# A nanobody against a STAS domain-containing protein

The surface our binder covered was a largely hydrophobic patch of helices and adjoining loops. Leucines, isoleucines and alanines made up most of it, with a few polar and charged residues among them. It belonged to a STAS domain-containing protein from Paraconexibacter antarcticus, and the binder was a nanobody.

Here is the target: MRPGEFRTDLEKFDARTHVLRCFGELDITSMLMCRQAVMQVTAPCLVLDLRELSFLDSSGIAVLLIAQRRHRGGRLATCVSPGGRVARILALAGLEPALGVSPSIAGALAALSPADGTPHPADLDLPPA

And here is the starting design: EVQLVESGGGLVQAGGSLRLSCAASGSNFSILSSRWYRQAPGKQRELVASIYLNGRIDYVDSVKGRFTISRDNAENTLYLQMNSLKPEDTAVYYCWDFVFGDGFRYYWGQGTQVTVSS

Computed backbone of the complex, before any changes:
């Protein structure tokens, strides 16, 4: 894989949760590929793993918001590298609560609400609606 | 590349109201989040209110119920409606925008003085 070349990997973690891993640069040139990957997710819950994302622009943010709208009610979590550029962009944009940002896959999975609204043990940390 | 200009500050008696504006100008940019900060003499600059792209709004506890942040996206103008003003609200007020243009950048306005007399 060449540095900066965008790609995705979809893992069917279980019947209720998929993990979509994104690599490289998510921008205007790659946003359609990323959007298509999000639209292929059939599970009610989604974890976006952005730890290997090297670049993110406003087109990429738009795709993340599409994913959030498809997986509302705490059914989306997003994993970022702590202290990285993507983490800082999301923090400054104020999107951490909407995207369920976590520093690890395990934390992201723990933060998800159950598919049918059954409380997840980590849901007690989510802000009220 | 983006310039922020505050207006609407001034001198007001306690209990009064002011409306601050912050106009953002430039070419080919999108505002992702906006904030009002204030700095009283001899103190550190503190966050007052934030408004985010998804519509979420946050306030510092000392201004909740008295201040209202809003944004006119068509005019790229950020507002702070300040009611029931107290002498403790006396400060220079700064707007702050996080934007995307040729990259992600944030900008500060030059500040506008708000003075609340008792």
């Amino acid at each position: 894989m060449r540095p900066g070349e965008f790609r995705t990997d979809l893992e069917k973690f279980d019947a209720r949760t998929h993990v979509l891993r994104c690599f490289g640069e998510l921008d205007i040139t790659s946003m359609l590929m990323c959007r298509q990957a999000v639209m292929q997710v059939t599970a009610p819950c989604l974890v976006l793993d952005l730890r290997e994302l090297s670049f993110l622009d406003s087109s990429g943010i738009a795709v993340l918001l599409i994913a959030q709208r498809r997986h509302r009610g705490g059914r989306l979590a997003t994993c970022v590298s702590p202290g990285g550029r993507v983490a800082r962009i999301l923090a400054l944009a104020g999107l951490e609560p909407a995207l369920g940002v976590s520093p690890s896959i395990a934390g992201a999975l723990a933060a998800l609400s159950p598919a049918d609204g059954t409380p997840h043990p980590a849901d007690l940390d989510l802000p009220p609606a | 590349e983006v310039q922020l200009v505050e207006s609407g500050g001034g001198l007001v008696q306690a209990g009064g109201s002011l409306r601050l504006s912050c106009a953002a100008s430039g070419s080919n940019f999108s505002i992702l989040s906006s904030r009002w900060y204030r700095q009283a003499p001899g103190k550190q600059r503190e966050l007052v209110a934030s408004i985010y792209l998804n519509g979420r709004i946050d306030y510092v506890d000392s201004v909740k119920g008295r201040f209202t942040i809003s944004r006119d996206n068509a005019e790229n103008t950020l507002y702070l409606q300040m009611n029931s003003l107290k002498p403790e609200d006396t400060a220079v007020y700064y707007c702050w925008d996080f934007v995307f243009g040729d990259g992600f950048r944030y900008y500060w306005g030059q500040g506008t003085q708000v003075t609340v007399s008792s």

Every structure and binding outcome here was computed, with no measured affinity behind it. Numbering runs sequentially along each chain and follows no antibody scheme.

At the start, the binder's CDR1 met target L92 and A93 through S33, while CDR2 reached target G94 and P97 through Y52 and R56. In CDR3, W96 and F98 lay against target L92, and F100 and F104 covered the region around target D57. Each new design was compared with the best one so far, which I'll call the parent.

## CDR2 and the leucines beside it

The L53→I variant was built from the starting design, and it was predicted to be the stronger binder. In CDR2, the leucine had only grazed target L65 and A93, and the isoleucine grazed L65 and L95. Such light contacts hardly explained the gain, although branching nearer the backbone may have steadied the loop. I53 was carried forward.

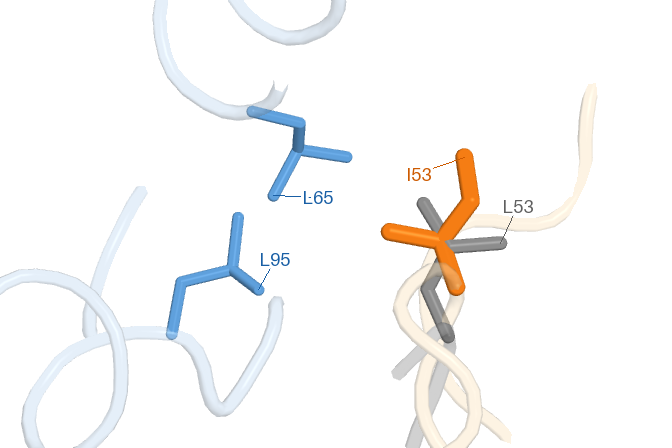
L53→I beside target L65 and L95, with the old side chain in gray, the new one in orange and target residues in blue. The close-ups each come from a single predicted structure, whose polar contacts are dashed; some don't hold up in repeat predictions, and the text doesn't count them.

Next door, N54→I seemed to leave predicted affinity intact. The binder's asparagine had brushed target L65, L95 and A98, whereas isoleucine settled against L65, L95 and L124. A hydrophobic side chain among leucines made chemical sense, but the closer packing brought no clear benefit here, and the parent kept N54.

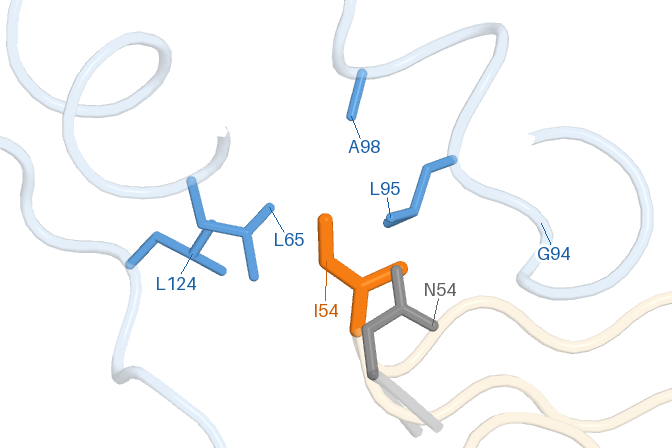
N54→I with target L65, G94, L95, A98 and L124.

## CDR3 and its neighboring loops

If N54→T + F104→H were tested, it should come out far behind the parent, according to the prediction. The binder's F104 had rested on target L56, D57, I61 and I89, while N54 made only glancing contacts. The variant could not be placed on the target reliably, so there were no new contacts to read. Putting a smaller, more polar ring in those mostly greasy surroundings was a plausible cause, but the threonine could have contributed too. Neither mutation was kept.

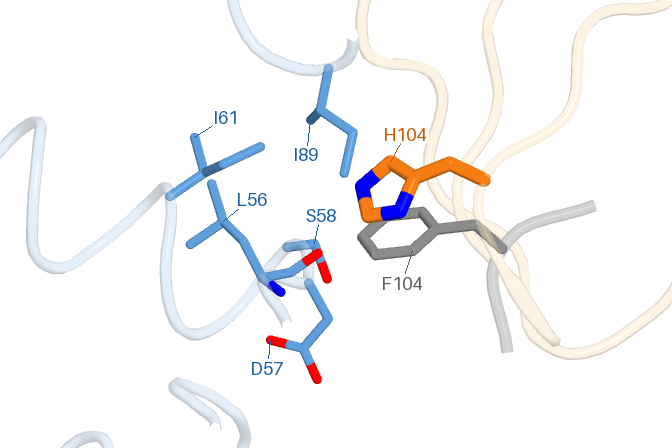
F104→H with target L56, D57, S58, I61 and I89.

So here was the deal with Y106→E: it was predicted to bind about as well as the parent. The CDR3 tyrosine had scarcely reached target L92. Glutamate lay against that leucine and formed a salt bridge with target R88. Exposed charges pair up at the cost of shedding water, which may be why the bridge made no clear difference in this design. The parent stayed as it was.

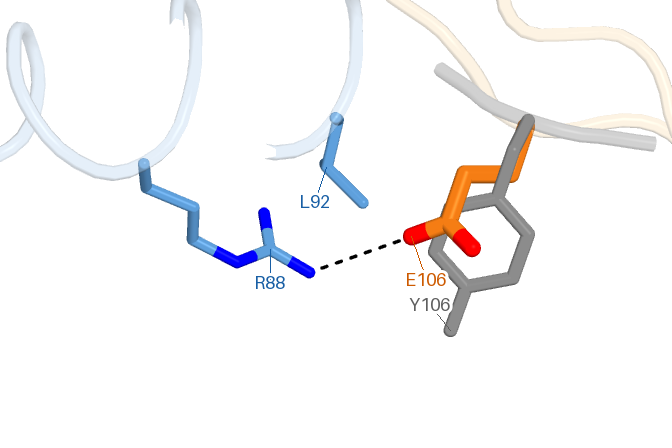
Y106→E with target R88 and L92.

For S30→I + F100→Q, predicted binding was higher. Binder position 30, in CDR1, just skimmed target S58 both before and after. In CDR3, F100 had leaned on target D57 and S58, and the glutamine hydrogen-bonded to S58 instead. An amide suited that polar spot, but the two mutations arrived together, so I couldn't credit either one. Both went into the new parent.

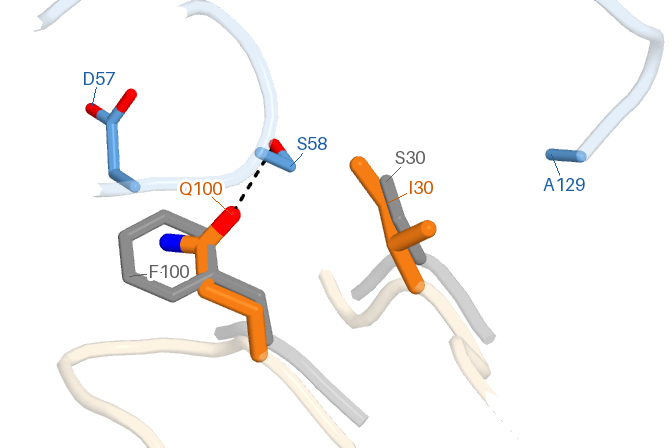
S30→I + F100→Q with target D57, S58 and A129.

The I30→Q + F104→Y variant was built from that parent, and it was predicted to be a far weaker binder. No dependable arrangement of the complex emerged. The binder's I30 had been at the fringe, by target S58, while F104 had sat against L56, D57, I61 and I89. Tyrosine added only a hydroxyl, but that group might have been crowded or left without a partner. With position 30 also changed, this remained a suspicion, and both mutations were dropped.

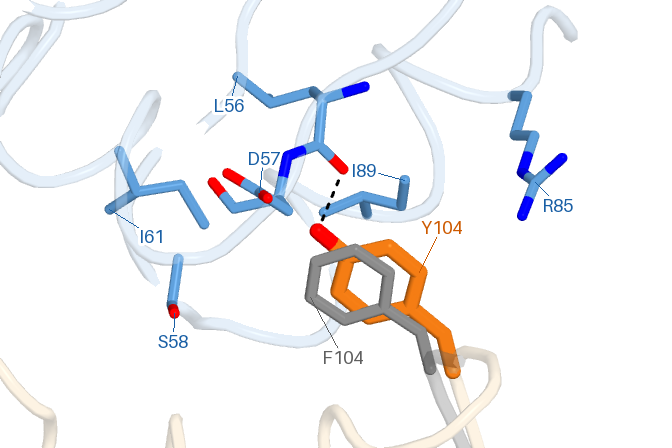
F104→Y with target L56, D57, S58, I61, R85 and I89.

## The surface around target I89 and L92

S33→Q + F98→L seemed to diminish predicted affinity sharply. In the parent, binder S33 had hydrogen-bonded to the backbone of target L92 and sat against A93, while F98 covered I89, L92 and A93. The variant had no trustworthy binding position. Glutamine may have been too long for the serine's niche, or leucine too small to replace the ring, and this pair could not tell us which. The parent was retained.

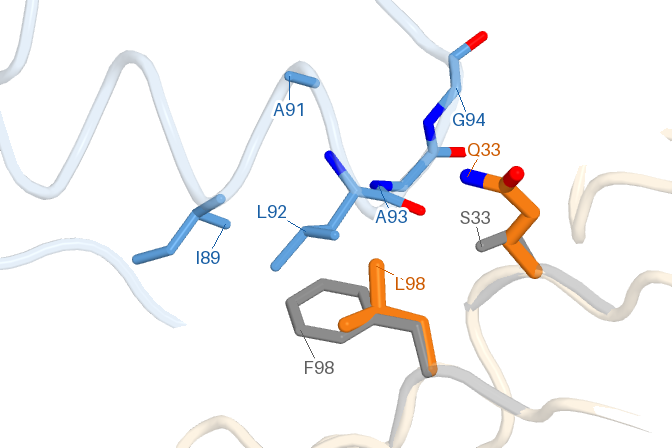
S33→Q + F98→L laid onto the earlier design's pose, with target I89, A91, L92, A93 and G94.

If F98→M were tested alone, it should finish far behind the parent, the modelling suggested. Where the binder's phenylalanine had spanned target I89, L92 and A93, methionine left the whole placement uncertain. It was still a sizeable hydrophobic residue, so I inferred that greasiness was not enough and that the flat, rigid ring mattered. F98 stayed.

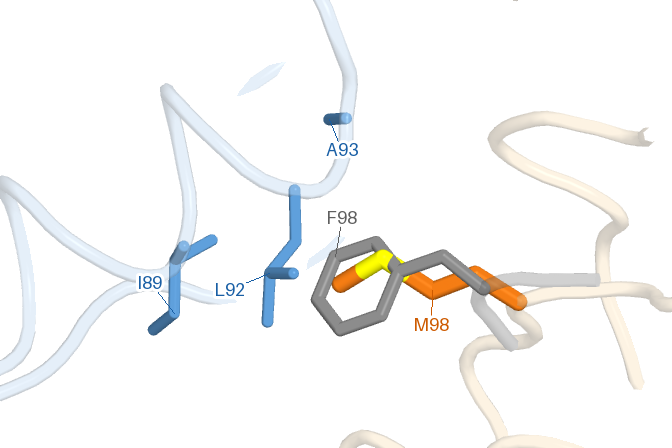
F98→M with target I89, L92 and A93.

Here was the deal with F98→G: it was expected to bind much worse. Glycine removed the binder side chain that had covered target I89, L92 and A93, and the model settled on no convincing complex. It may also have loosened CDR3, but the simplest reading, shared with leucine and methionine, was loss of the ring's fit. This design was set aside.

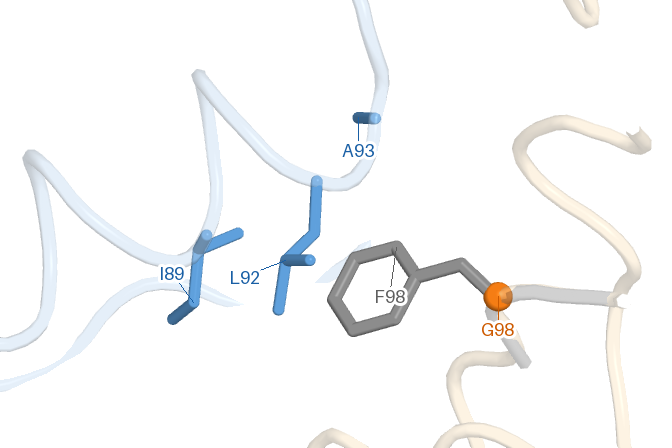
F98→G laid onto the earlier design's pose, with target I89, L92 and A93.

For F104→I, predicted binding was far lower. The binder's ring had bridged target L56, D57, I61 and I89, and with isoleucine the docking became unreliable. This time the mutation stood alone, so the loss belonged to position 104. A compact, branched side chain probably could not span the same surface, and F104 was kept.

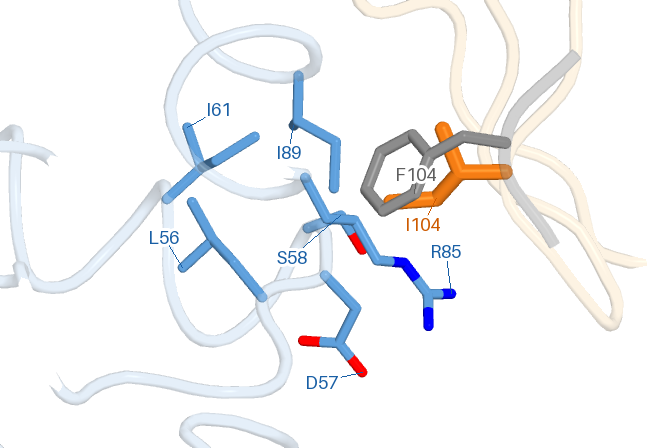
F104→I with target L56, D57, S58, I61, R85 and I89.

## From target G94 across to I61

The L32→R + R56→M variant was made from the same parent, and it was predicted to be a much weaker binder. In CDR1, L32 had rested on target A93. In CDR2, R56 had hydrogen-bonded to the backbone of target G94 and lain against P97. No credible pose was found for the variant. One mutation brought a charge to a nonpolar contact and the other removed a hydrogen-bond donor, so either could have been responsible. Neither was carried forward.

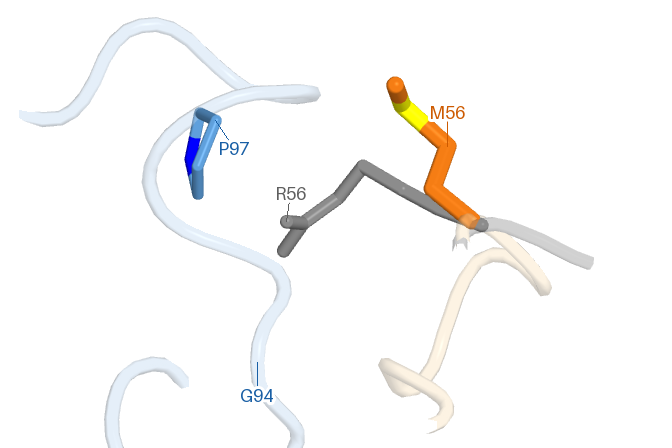
R56→M laid onto the earlier design's pose, with target G94 and P97.

F104→L seemed to diminish predicted affinity greatly. Here we did get contacts to inspect: of target L56, D57, I61 and I89, the binder's leucine held on to only I89. Binder Q100 gained some packing against target S58, which evidently did not compensate. Taken with histidine, tyrosine and isoleucine, this suggested a site that needed both the shape and the nonpolar character of phenylalanine. The parent was unchanged.

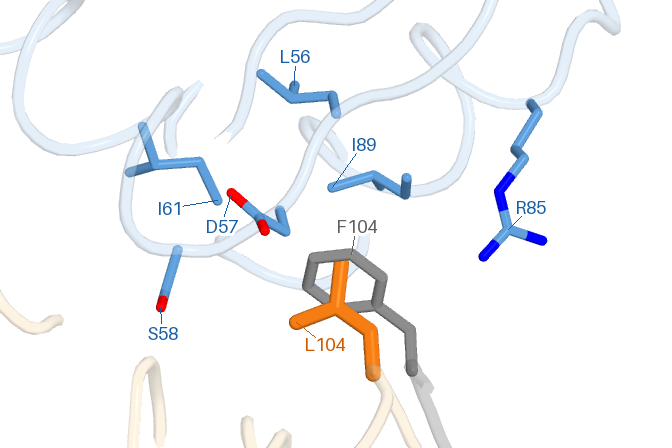
F104→L with target L56, D57, S58, I61, R85 and I89.

If Y52→N were tested, it should come out ahead of the parent, by this prediction. The CDR2 tyrosine had lain over target A93 and G94, and asparagine instead hydrogen-bonded to the G94 backbone. Meanwhile, binder R56 lost its own bond to G94, and binder R35 gained one to the backbone of target L92. Glycine leaves its backbone accessible, so a short amide may have suited the spot better than a bulky ring. This became the parent.

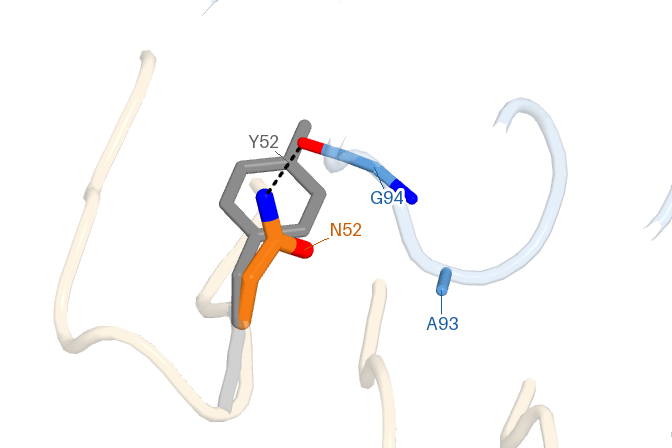
Y52→N with target A93 and G94.

## The edges of the patch

So here was the deal with N54→I + Y106→E: it was predicted to bind better than the parent. Binder N54 already lay against target L65 and L95 by now, and isoleucine kept those contacts with a fully nonpolar side chain. Y106 had only brushed target R88 and L92, whereas glutamate formed the salt bridge with R88 and pressed against L92. Elsewhere, binder L32 gained packing on target A93, R35 lost its bond to target L92, and F104 lost contact with target L56.

Each mutation had made no clear difference alone in an earlier parent. Small benefits may have added up, or the intervening mutations may have changed the setting. Both were carried forward.

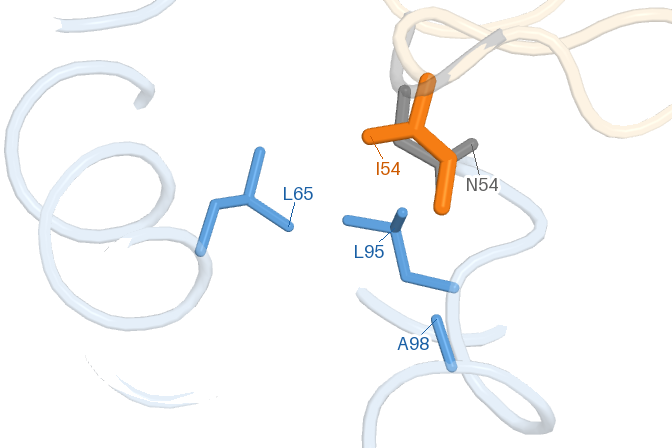
N54→I with target L65, L95 and A98.

For Q100→F + D102→G, predicted binding was steady. The binder's glutamine had touched target S58 and hydrogen-bonded to it, including its backbone. Phenylalanine gave up those bonds for packing against D57 and S58. Binder position 102 had no consistent target contact in either form. Packing may have substituted for hydrogen bonding, although the glycine could have masked a difference. The parent was retained.

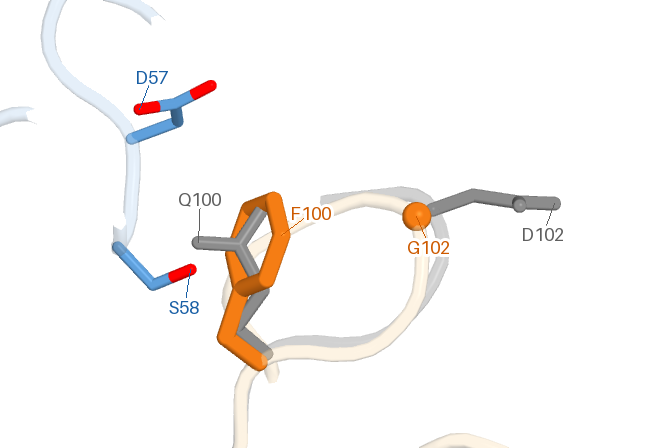
Q100→F + D102→G with target D57 and S58.

## What this target wanted from a binder

The best design carried S30→I + Y52→N + L53→I + N54→I + F100→Q + Y106→E. It was predicted to bind far better than the starting design, and its interface was modelled with confidence.

Here is its sequence: EVQLVESGGGLVQAGGSLRLSCAASGSNFIILSSRWYRQAPGKQRELVASINIIGRIDYVDSVKGRFTISRDNAENTLYLQMNSLKPEDTAVYYCWDFVQGDGFREYWGQGTQVTVSS

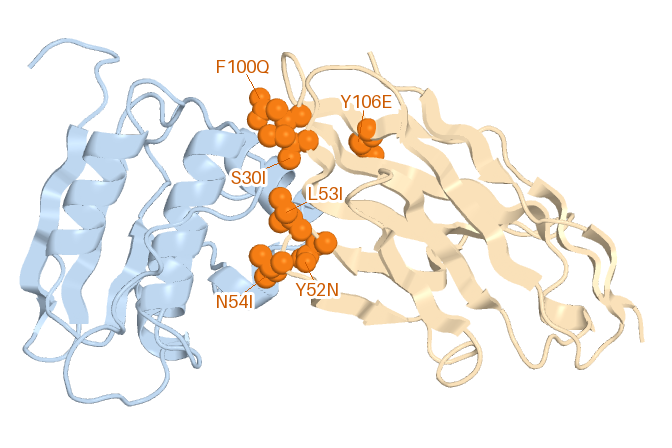
The whole final complex, with the target in pale blue, the binder in pale orange and the side chains that differ from the start as orange spheres.

Above all, the predictions favored two phenylalanines in the binder's CDR3: F98 over target I89, L92 and A93, and F104 against target D57, I61 and I89. Every design that replaced either fared far worse, even with a single hydrophobic substitution. Binder W96, L32, S33 and R56 completed the contact surface. W96 was never varied, and the other three changed only in pairs that lost heavily, so leaving them alone was the cautious choice.

Around that core, the predictions favored a short amide at binder position 52 for the target's G94 backbone, and isoleucine at 53. They also favored isoleucine at 54, against target L65 and L95, together with glutamate at 106, opposite target R88. Binder position 100 appeared to accept either an amide or a ring beside target S58, and I30 was never shown to help by itself. The changes to avoid were those that disturbed the two core rings, while the predicted gains came from adjusting the residues around them.